Scientist: The surface in question is a patch of helices and a connecting loop on the DPH4 homolog from Psyllidae, and the binder is a 69-residue miniprotein.

The target sequence is MNHFEILNCNVNSTLEEIKENYKSLILKYHPDKNSEHQEMFLKINEAWNILKDEKERKLYESQLLSQQQTHMNIYKSVSLSDMEHKGESQMFTYPCRCGAEFCIEEQDTEGDSSDDNILIACDTCSLLLEITAR

The binder starts as KKKKKKSGGADDVEKEIDDLFDEMQDKVDDAYKKIKKNKSGDDKKDLIKKYLKIISKYIDEIIEILKKN

Computed backbone of the complex, before any changes:
């Protein structure tokens, strides 16, 4: 759930609406009874602290939009072993649905912290290829 | 910005509750900034507990006022 959803509001909600929902929710989820209320109480207060500041709110809205677009545009997730190695050019390639190729240089695959996946974009169609780190 | 209240005695109670929310926000802003900057799990956990205690104290007071009225 995003911060707007936690406060029962949306990106079009006014600060006054968000504040009124915040007040109602923290009275409901007071953490004196069980751990479920404590977790929700934390989420409610975190959401309010981000959304009450217009600068932080706009930054959060931009992050939320970016995450949605990244998820919508992923064509495929592959490992480096699924990509064609062009040793002469020191590159890995993978065919894009549009007929072009995703390309990444060997040097750019050096981030092997195991949990960091690499995203590259097709220059022609803006689809993303997710490359799983190995 | 208009802040007019229509109820007589209820205006005083509502103002007291709003003042407590405002006071709570002032006290938690500094603690929240420390939590947001802290990357250690153990230190962050202690800051969260302090944050919850501050908020819980003010919410308890607001509930007592609501019970009275």

Colleague: That patch mixes hydrophobic, polar and charged side chains. Every structure and outcome we discuss is a model's prediction, with no experiment behind it.

Scientist: Suppose someone swaps Ile48Val into the binder's second helix. Is that an upgrade?

Colleague: No, predicted binding is more of a wash. Valine is one carbon smaller, and neither it nor the isoleucine version settles reliably on the target. The starting design remains the parent, our best so far.

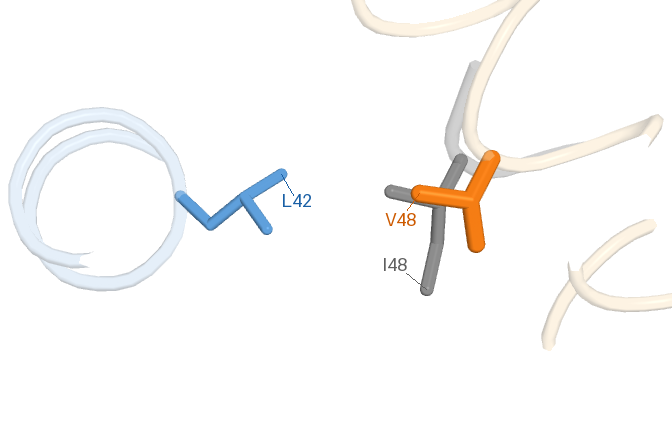
Ile48Val near target Leu42, with the old side chain gray, the new one orange and target residues blue. These views use one predicted model apiece and draw its polar contacts as dashes; the text goes by what most predictions agree on, which may be fewer bonds.

Scientist: Does a first-helix mutant with Phe21Thr, Gln25Leu, Asp29Glu and Tyr32Glu keep, gain or lose binding?

Colleague: It is likely to lose binding. It gives up two aromatic rings, but with no trustworthy placement before or after, the cause is unclear.

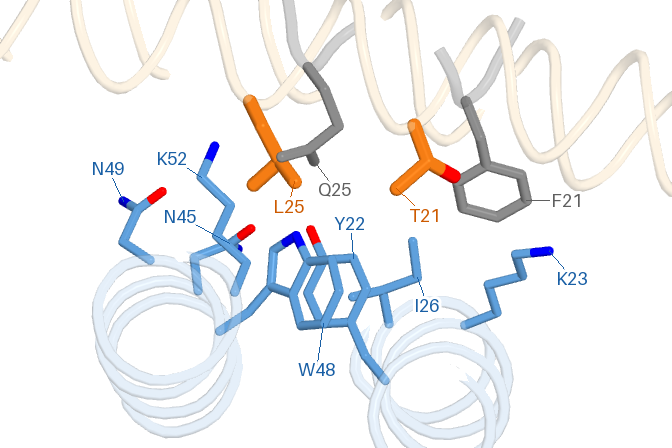
Gln25Leu and Phe21Thr with target Tyr22, Lys23, Ile26, Asn45, Trp48, Asn49 and Lys52.

Scientist: Is binding better after Phe21Glu, Lys36His, Ser56Leu and Asp60His, spread over both helices?

Colleague: No, it's predicted to be worse. Putting a charge in place of a hydrophobic ring could be costly, but the docking stays uncertain and no mutation can be singled out.

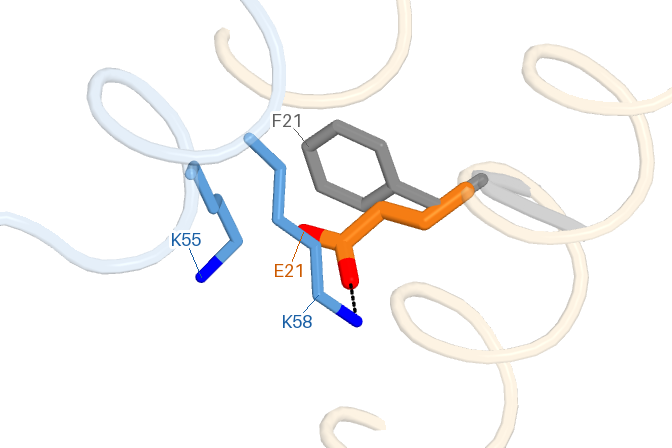
Phe21Glu with target Lys55 and Lys58, the old binder overlaid on the new pose.

Scientist: Would Leu52Lys, in the second helix, be an upgrade?

Colleague: No, about even in the prediction. A hydrophobic side chain becomes positive, yet neither version has a dependable interface to explain the indifference.

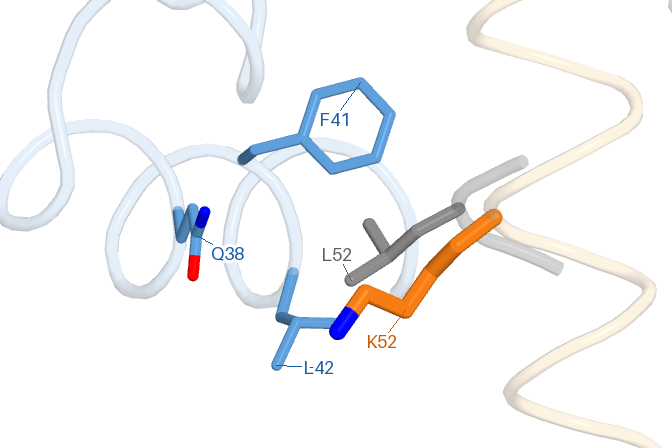
Leu52Lys with target Gln38, Phe41 and Leu42.

Scientist: What is expected of Phe21Ile alone?

Colleague: It is likely to match the parent. Isoleucine keeps the position hydrophobic without the ring, and the binder's placement stays unresolved.

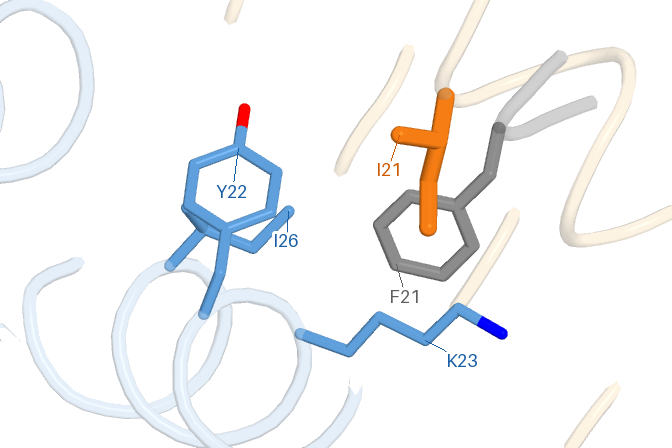
Phe21Ile with target Tyr22, Lys23 and Ile26.

Scientist: Is binding better after Tyr32Leu?

Colleague: Not better; essentially unchanged, as modelled. The ring and hydroxyl go, but there are no reliable contacts to compare. The starting design is still the parent.

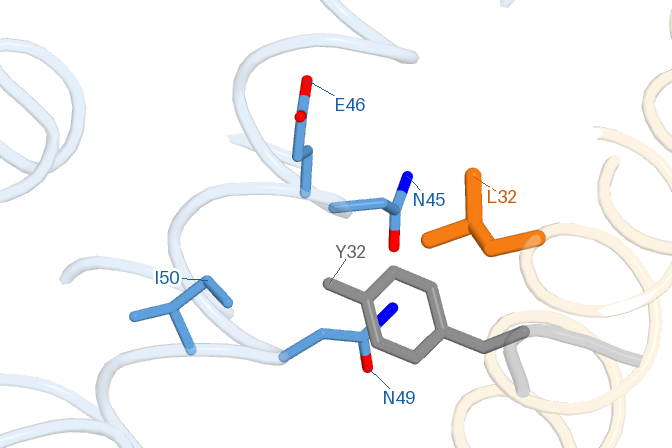
Tyr32Leu with target Asn45, Glu46, Asn49 and Ile50.

Scientist: Suppose we combine Ser56Ala and Leu66Gln in the second helix. An upgrade?

Colleague: Yes, a predicted upgrade, and the binder now takes a definite position. Ala56 grazes the target's His30, Pro31 and Asp32 loop, while Gln66 brushes target Leu27. Such light contacts explain little. Alanine may steady the helix, and glutamine may suit a partly exposed spot, but their effects can't be separated. This mutant becomes the parent.

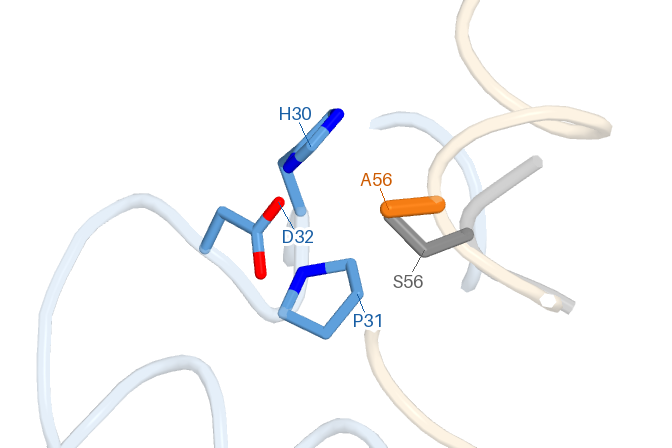
Ser56Ala with target His30, Pro31 and Asp32.

Scientist: Do Gln25Arg, Tyr32Phe, Asp60Glu and Ile63Arg together keep, gain or lose binding?

Colleague: They are likely to lose it, and the placement becomes uncertain again. In the parent, Gln25 hydrogen-bonds to target Tyr22 and Lys52, and Asp60 to target His30. Binder Tyr32 lies lightly against target Asn49, and Ile63 against target Leu27 and His30. Arginine at 25 might repel that lysine, though any of the four could contribute.

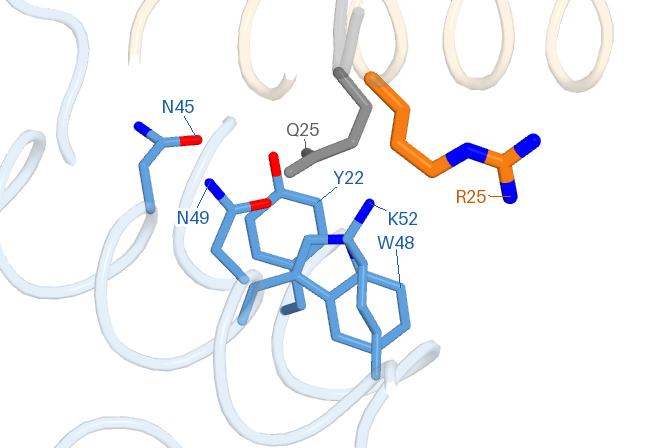
Gln25Arg with target Tyr22, Asn45, Trp48, Asn49 and Lys52.

Scientist: Is binding better after Ile55His, in the second helix?

Colleague: Yes, far better in the prediction. Isoleucine rests against target Phe41. Histidine keeps that contact and also meets target Asn45, forming a hydrogen bond. A ring with polar nitrogens plausibly suits this boundary between an aromatic and an amide.

Elsewhere, binder Asp22 gains a salt bridge to target Lys19, binder Tyr32 a hydrogen bond to target Glu46, and binder Tyr51 contact with target Leu42. Binder Asp29 loses its salt bridge to target Lys52. We carry this mutant forward as the parent.

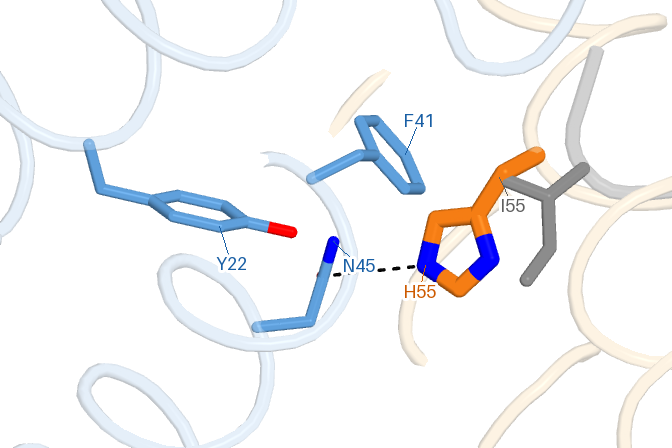
Ile55His with target Tyr22, Phe41 and Asn45.

Scientist: Would swapping in Lys3His be an upgrade?

Colleague: No, a wash for predicted binding. Neither side chain in this loop near the binder's beginning stays in touch with the target, so the parent stands.

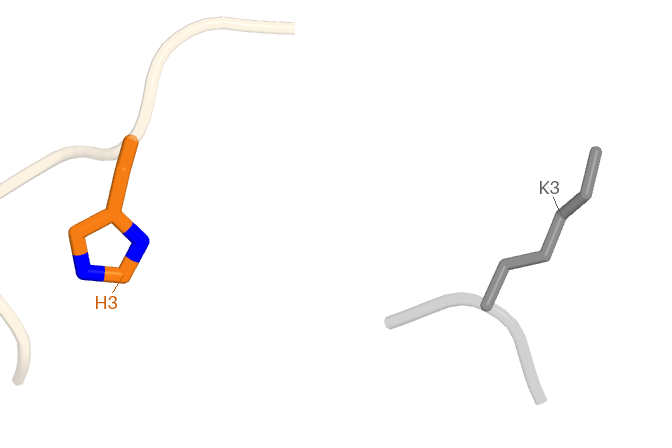
Lys3His, the old binder overlaid on the new pose, with no target residue near enough to draw.

Scientist: What is expected of Tyr32His, Tyr51Phe, Ile59Gln and Asp60Asn together?

Colleague: They are likely to lose a great deal of binding, along with any dependable placement. In the parent, Tyr32 lies against target Glu46 and Asn49, hydrogen-bonding to the glutamate. Binder Tyr51 covers target Leu42 and Asn45 and hydrogen-bonds to Asn49. Binder Ile59 nestles among target Ile26, His30 and Phe41, and binder Asp60 bonds to that histidine. Removing both hydroxyls and a charge while making a hydrophobic contact polar probably disturbs too much at once.

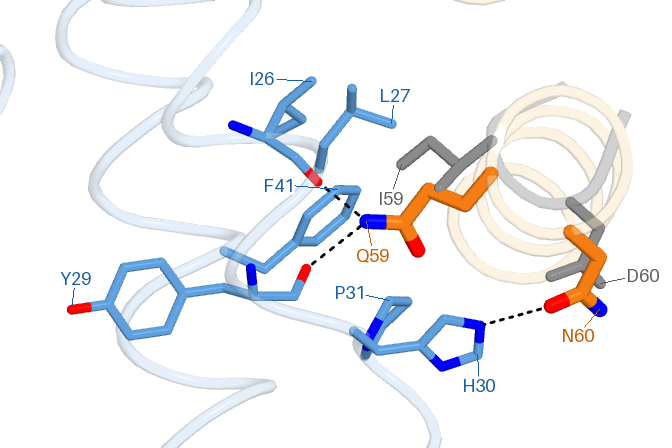
Ile59Gln and Asp60Asn with target Ile26, Leu27, Tyr29, His30, Pro31 and Phe41.

Scientist: Is binding better after His55Phe, Ala56Phe, Ile59Met and Ile62Phe?

Colleague: No, it's computed to be far worse. Binder Phe55 still meets target Phe41 and Asn45 but cannot make the hydrogen bond. Binder Phe56 presses on target His30 and Pro31, Met59 trades target Phe41 for Leu27, and Phe62 stays on that leucine.

Binder Asp60 loses its bond to target His30, and binder Phe21 moves from target Ile26 to Lys19, Tyr22 and Trp48. My inference is that the added bulk shifts the binder, and extra hydrophobic contact doesn't repay the lost hydrogen bonds.

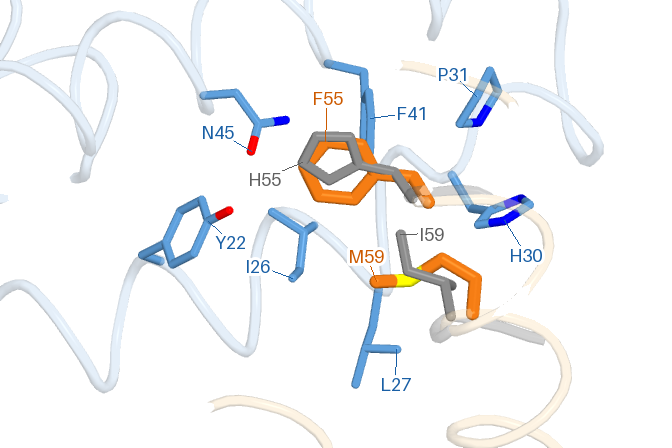
Ile59Met and His55Phe with target Tyr22, Ile26, Leu27, His30, Pro31, Phe41 and Asn45.

Scientist: Suppose the only mutation is Ile59Leu. An upgrade?

Colleague: No, the prediction is about level. Leucine keeps isoleucine's contacts with target Ile26, His30 and Phe41 and adds Leu27, which binder Ile63 now also rests against. Either branched hydrophobic side chain seems to fit, and the parent keeps isoleucine.

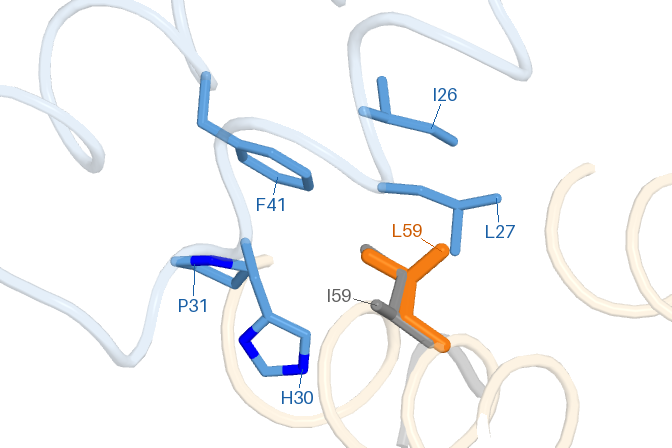
Ile59Leu with target Ile26, Leu27, His30, Pro31 and Phe41.

Scientist: Does the mutant with Ile48Asn and Asp60Tyr keep, gain or lose binding?

Colleague: It is likely to lose heavily, and it no longer docks convincingly. The parent's Ile48 leans on target Leu42, a poor partner for polar asparagine. Tyrosine at 60 replaces the small acid bonded to target His30 with a large ring. Either could be responsible.

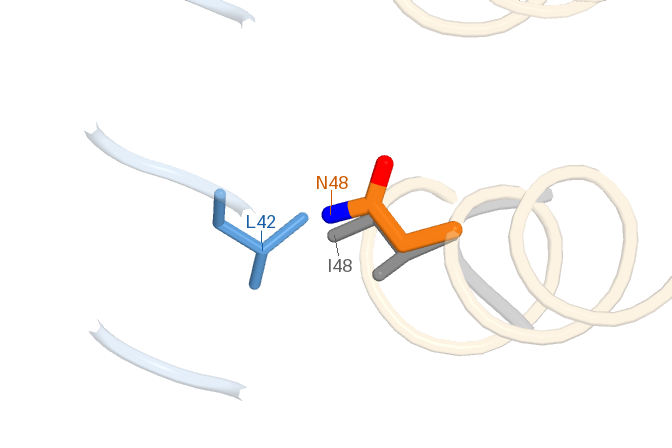
Ile48Asn with target Leu42, the mutant overlaid on the parent's pose.

Scientist: Is binding better after Lys3His, Lys15Arg, Gln25Glu and Lys45Met?

Colleague: Better, yes, as predicted. Binder positions 3, 15 and 45 have no lasting target contact before or after. Binder Gln25 hydrogen-bonds to target Tyr22, Trp48 and Lys52, whereas glutamate lies along that lysine and forms a salt bridge. Charge pairing is a plausible explanation, especially as Lys3His alone changes little, but Gln25Glu is not isolated. All four pass into the new parent.

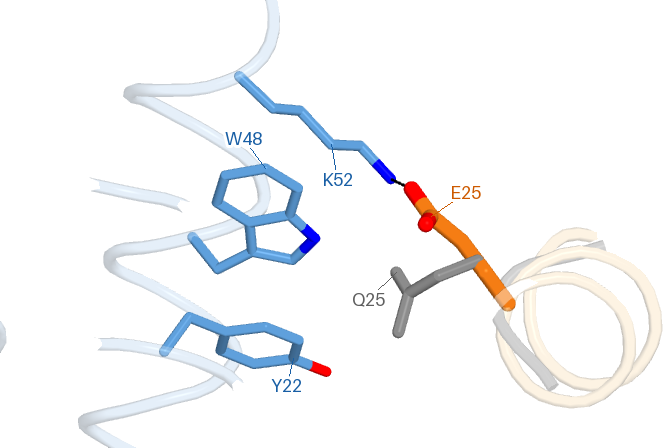
Gln25Glu with target Tyr22, Trp48 and Lys52.

Scientist: Would Lys50Glu be an upgrade?

Colleague: No, much the same predicted binding. This second-helix position makes no steady target contact with either charge, which probably explains it. The parent keeps lysine.

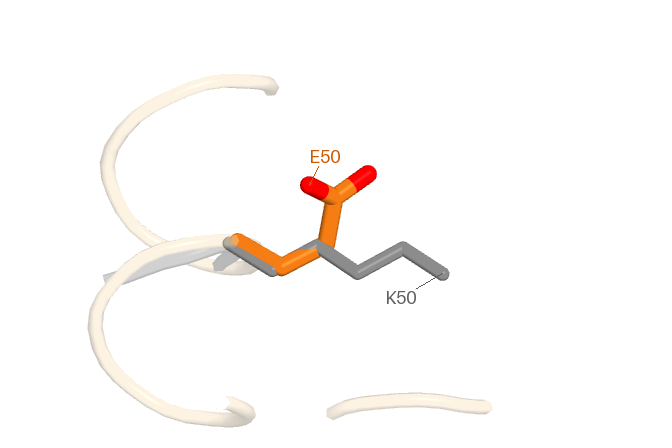
Lys50Glu, with no target residue near enough to draw.

Scientist: What is expected of Leu52Tyr with His55Thr?

Colleague: A large loss of binding is likely. Binder Leu52 fits against target Gln38, Phe41 and Leu42, while tyrosine sits by target Pro31 and Asp32 instead. Threonine only skims target Phe41 and Asn45, without histidine's hydrogen bond.

Binder Tyr32 also loses its bond to target Glu46. Binder Glu25 gains contact with target Trp48, and binder Asp29 a salt bridge to target Lys52, without making up the loss. Both mutations seem to loosen the hold around target Phe41.

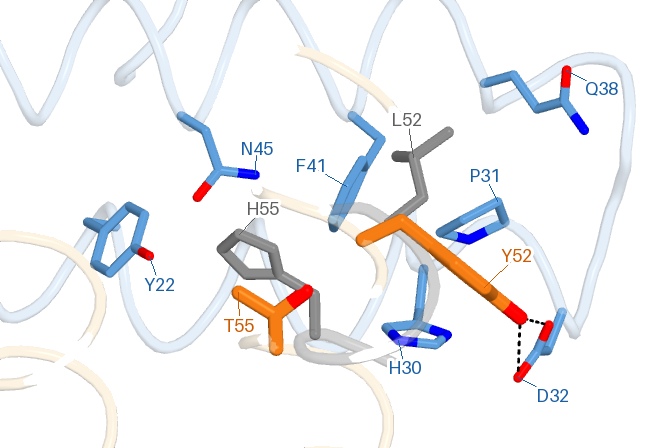
Leu52Tyr and His55Thr with target Tyr22, His30, Pro31, Asp32, Gln38, Phe41 and Asn45.

Scientist: Which design is best overall?

Colleague: The current parent, carrying Lys3His, Lys15Arg, Gln25Glu, Lys45Met, Ile55His, Ser56Ala and Leu66Gln. It is predicted to bind far better than the start, with a confidently modelled interface.

Its sequence is KKHKKKSGGADDVEREIDDLFDEMEDKVDDAYKKIKKNKSGDDKMDLIKKYLKIHAKYIDEIIEIQKKN

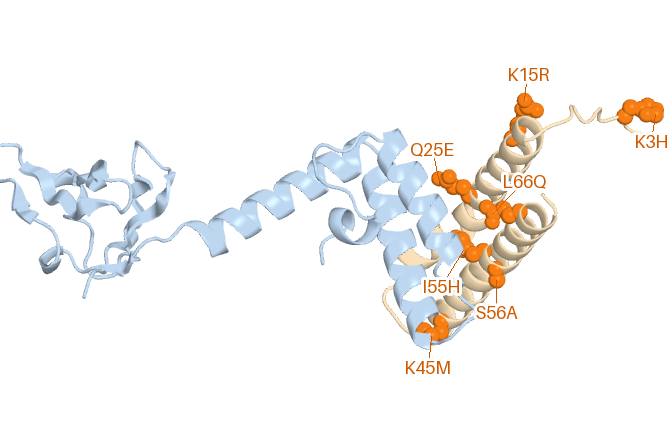
The final complex, target pale blue and binder pale orange, with side chains that differ from the start as orange spheres.

Scientist: So what does this target want from a binder?

Colleague: The predictions favor a hydrophobic center with well-matched polar partners around it. Binder Phe21, Tyr51, Leu52, Ile59 and Ile62 cover target Ile26, Leu27, Phe41 and Leu42, with leucine also acceptable at 59. The clearest single lesson is histidine at binder position 55, which both contacts target Phe41 and hydrogen-bonds to Asn45.

Along the first helix, the favored design sets acidic Asp18, Asp22 and Glu25 against target Lys23, Lys19 and Lys52, respectively. Binder Tyr32 and Lys36 engage target Glu46, and binder Asp60 bonds to target His30.

The predictions discourage polar replacements at binder positions 48 and 59, bulky rings at 52, 56 and 60, arginine at 25, and giving up His55. Those warnings come from combined mutations, so each is tentative. Single changes away from the interface, at 3 and 50, make little predicted difference.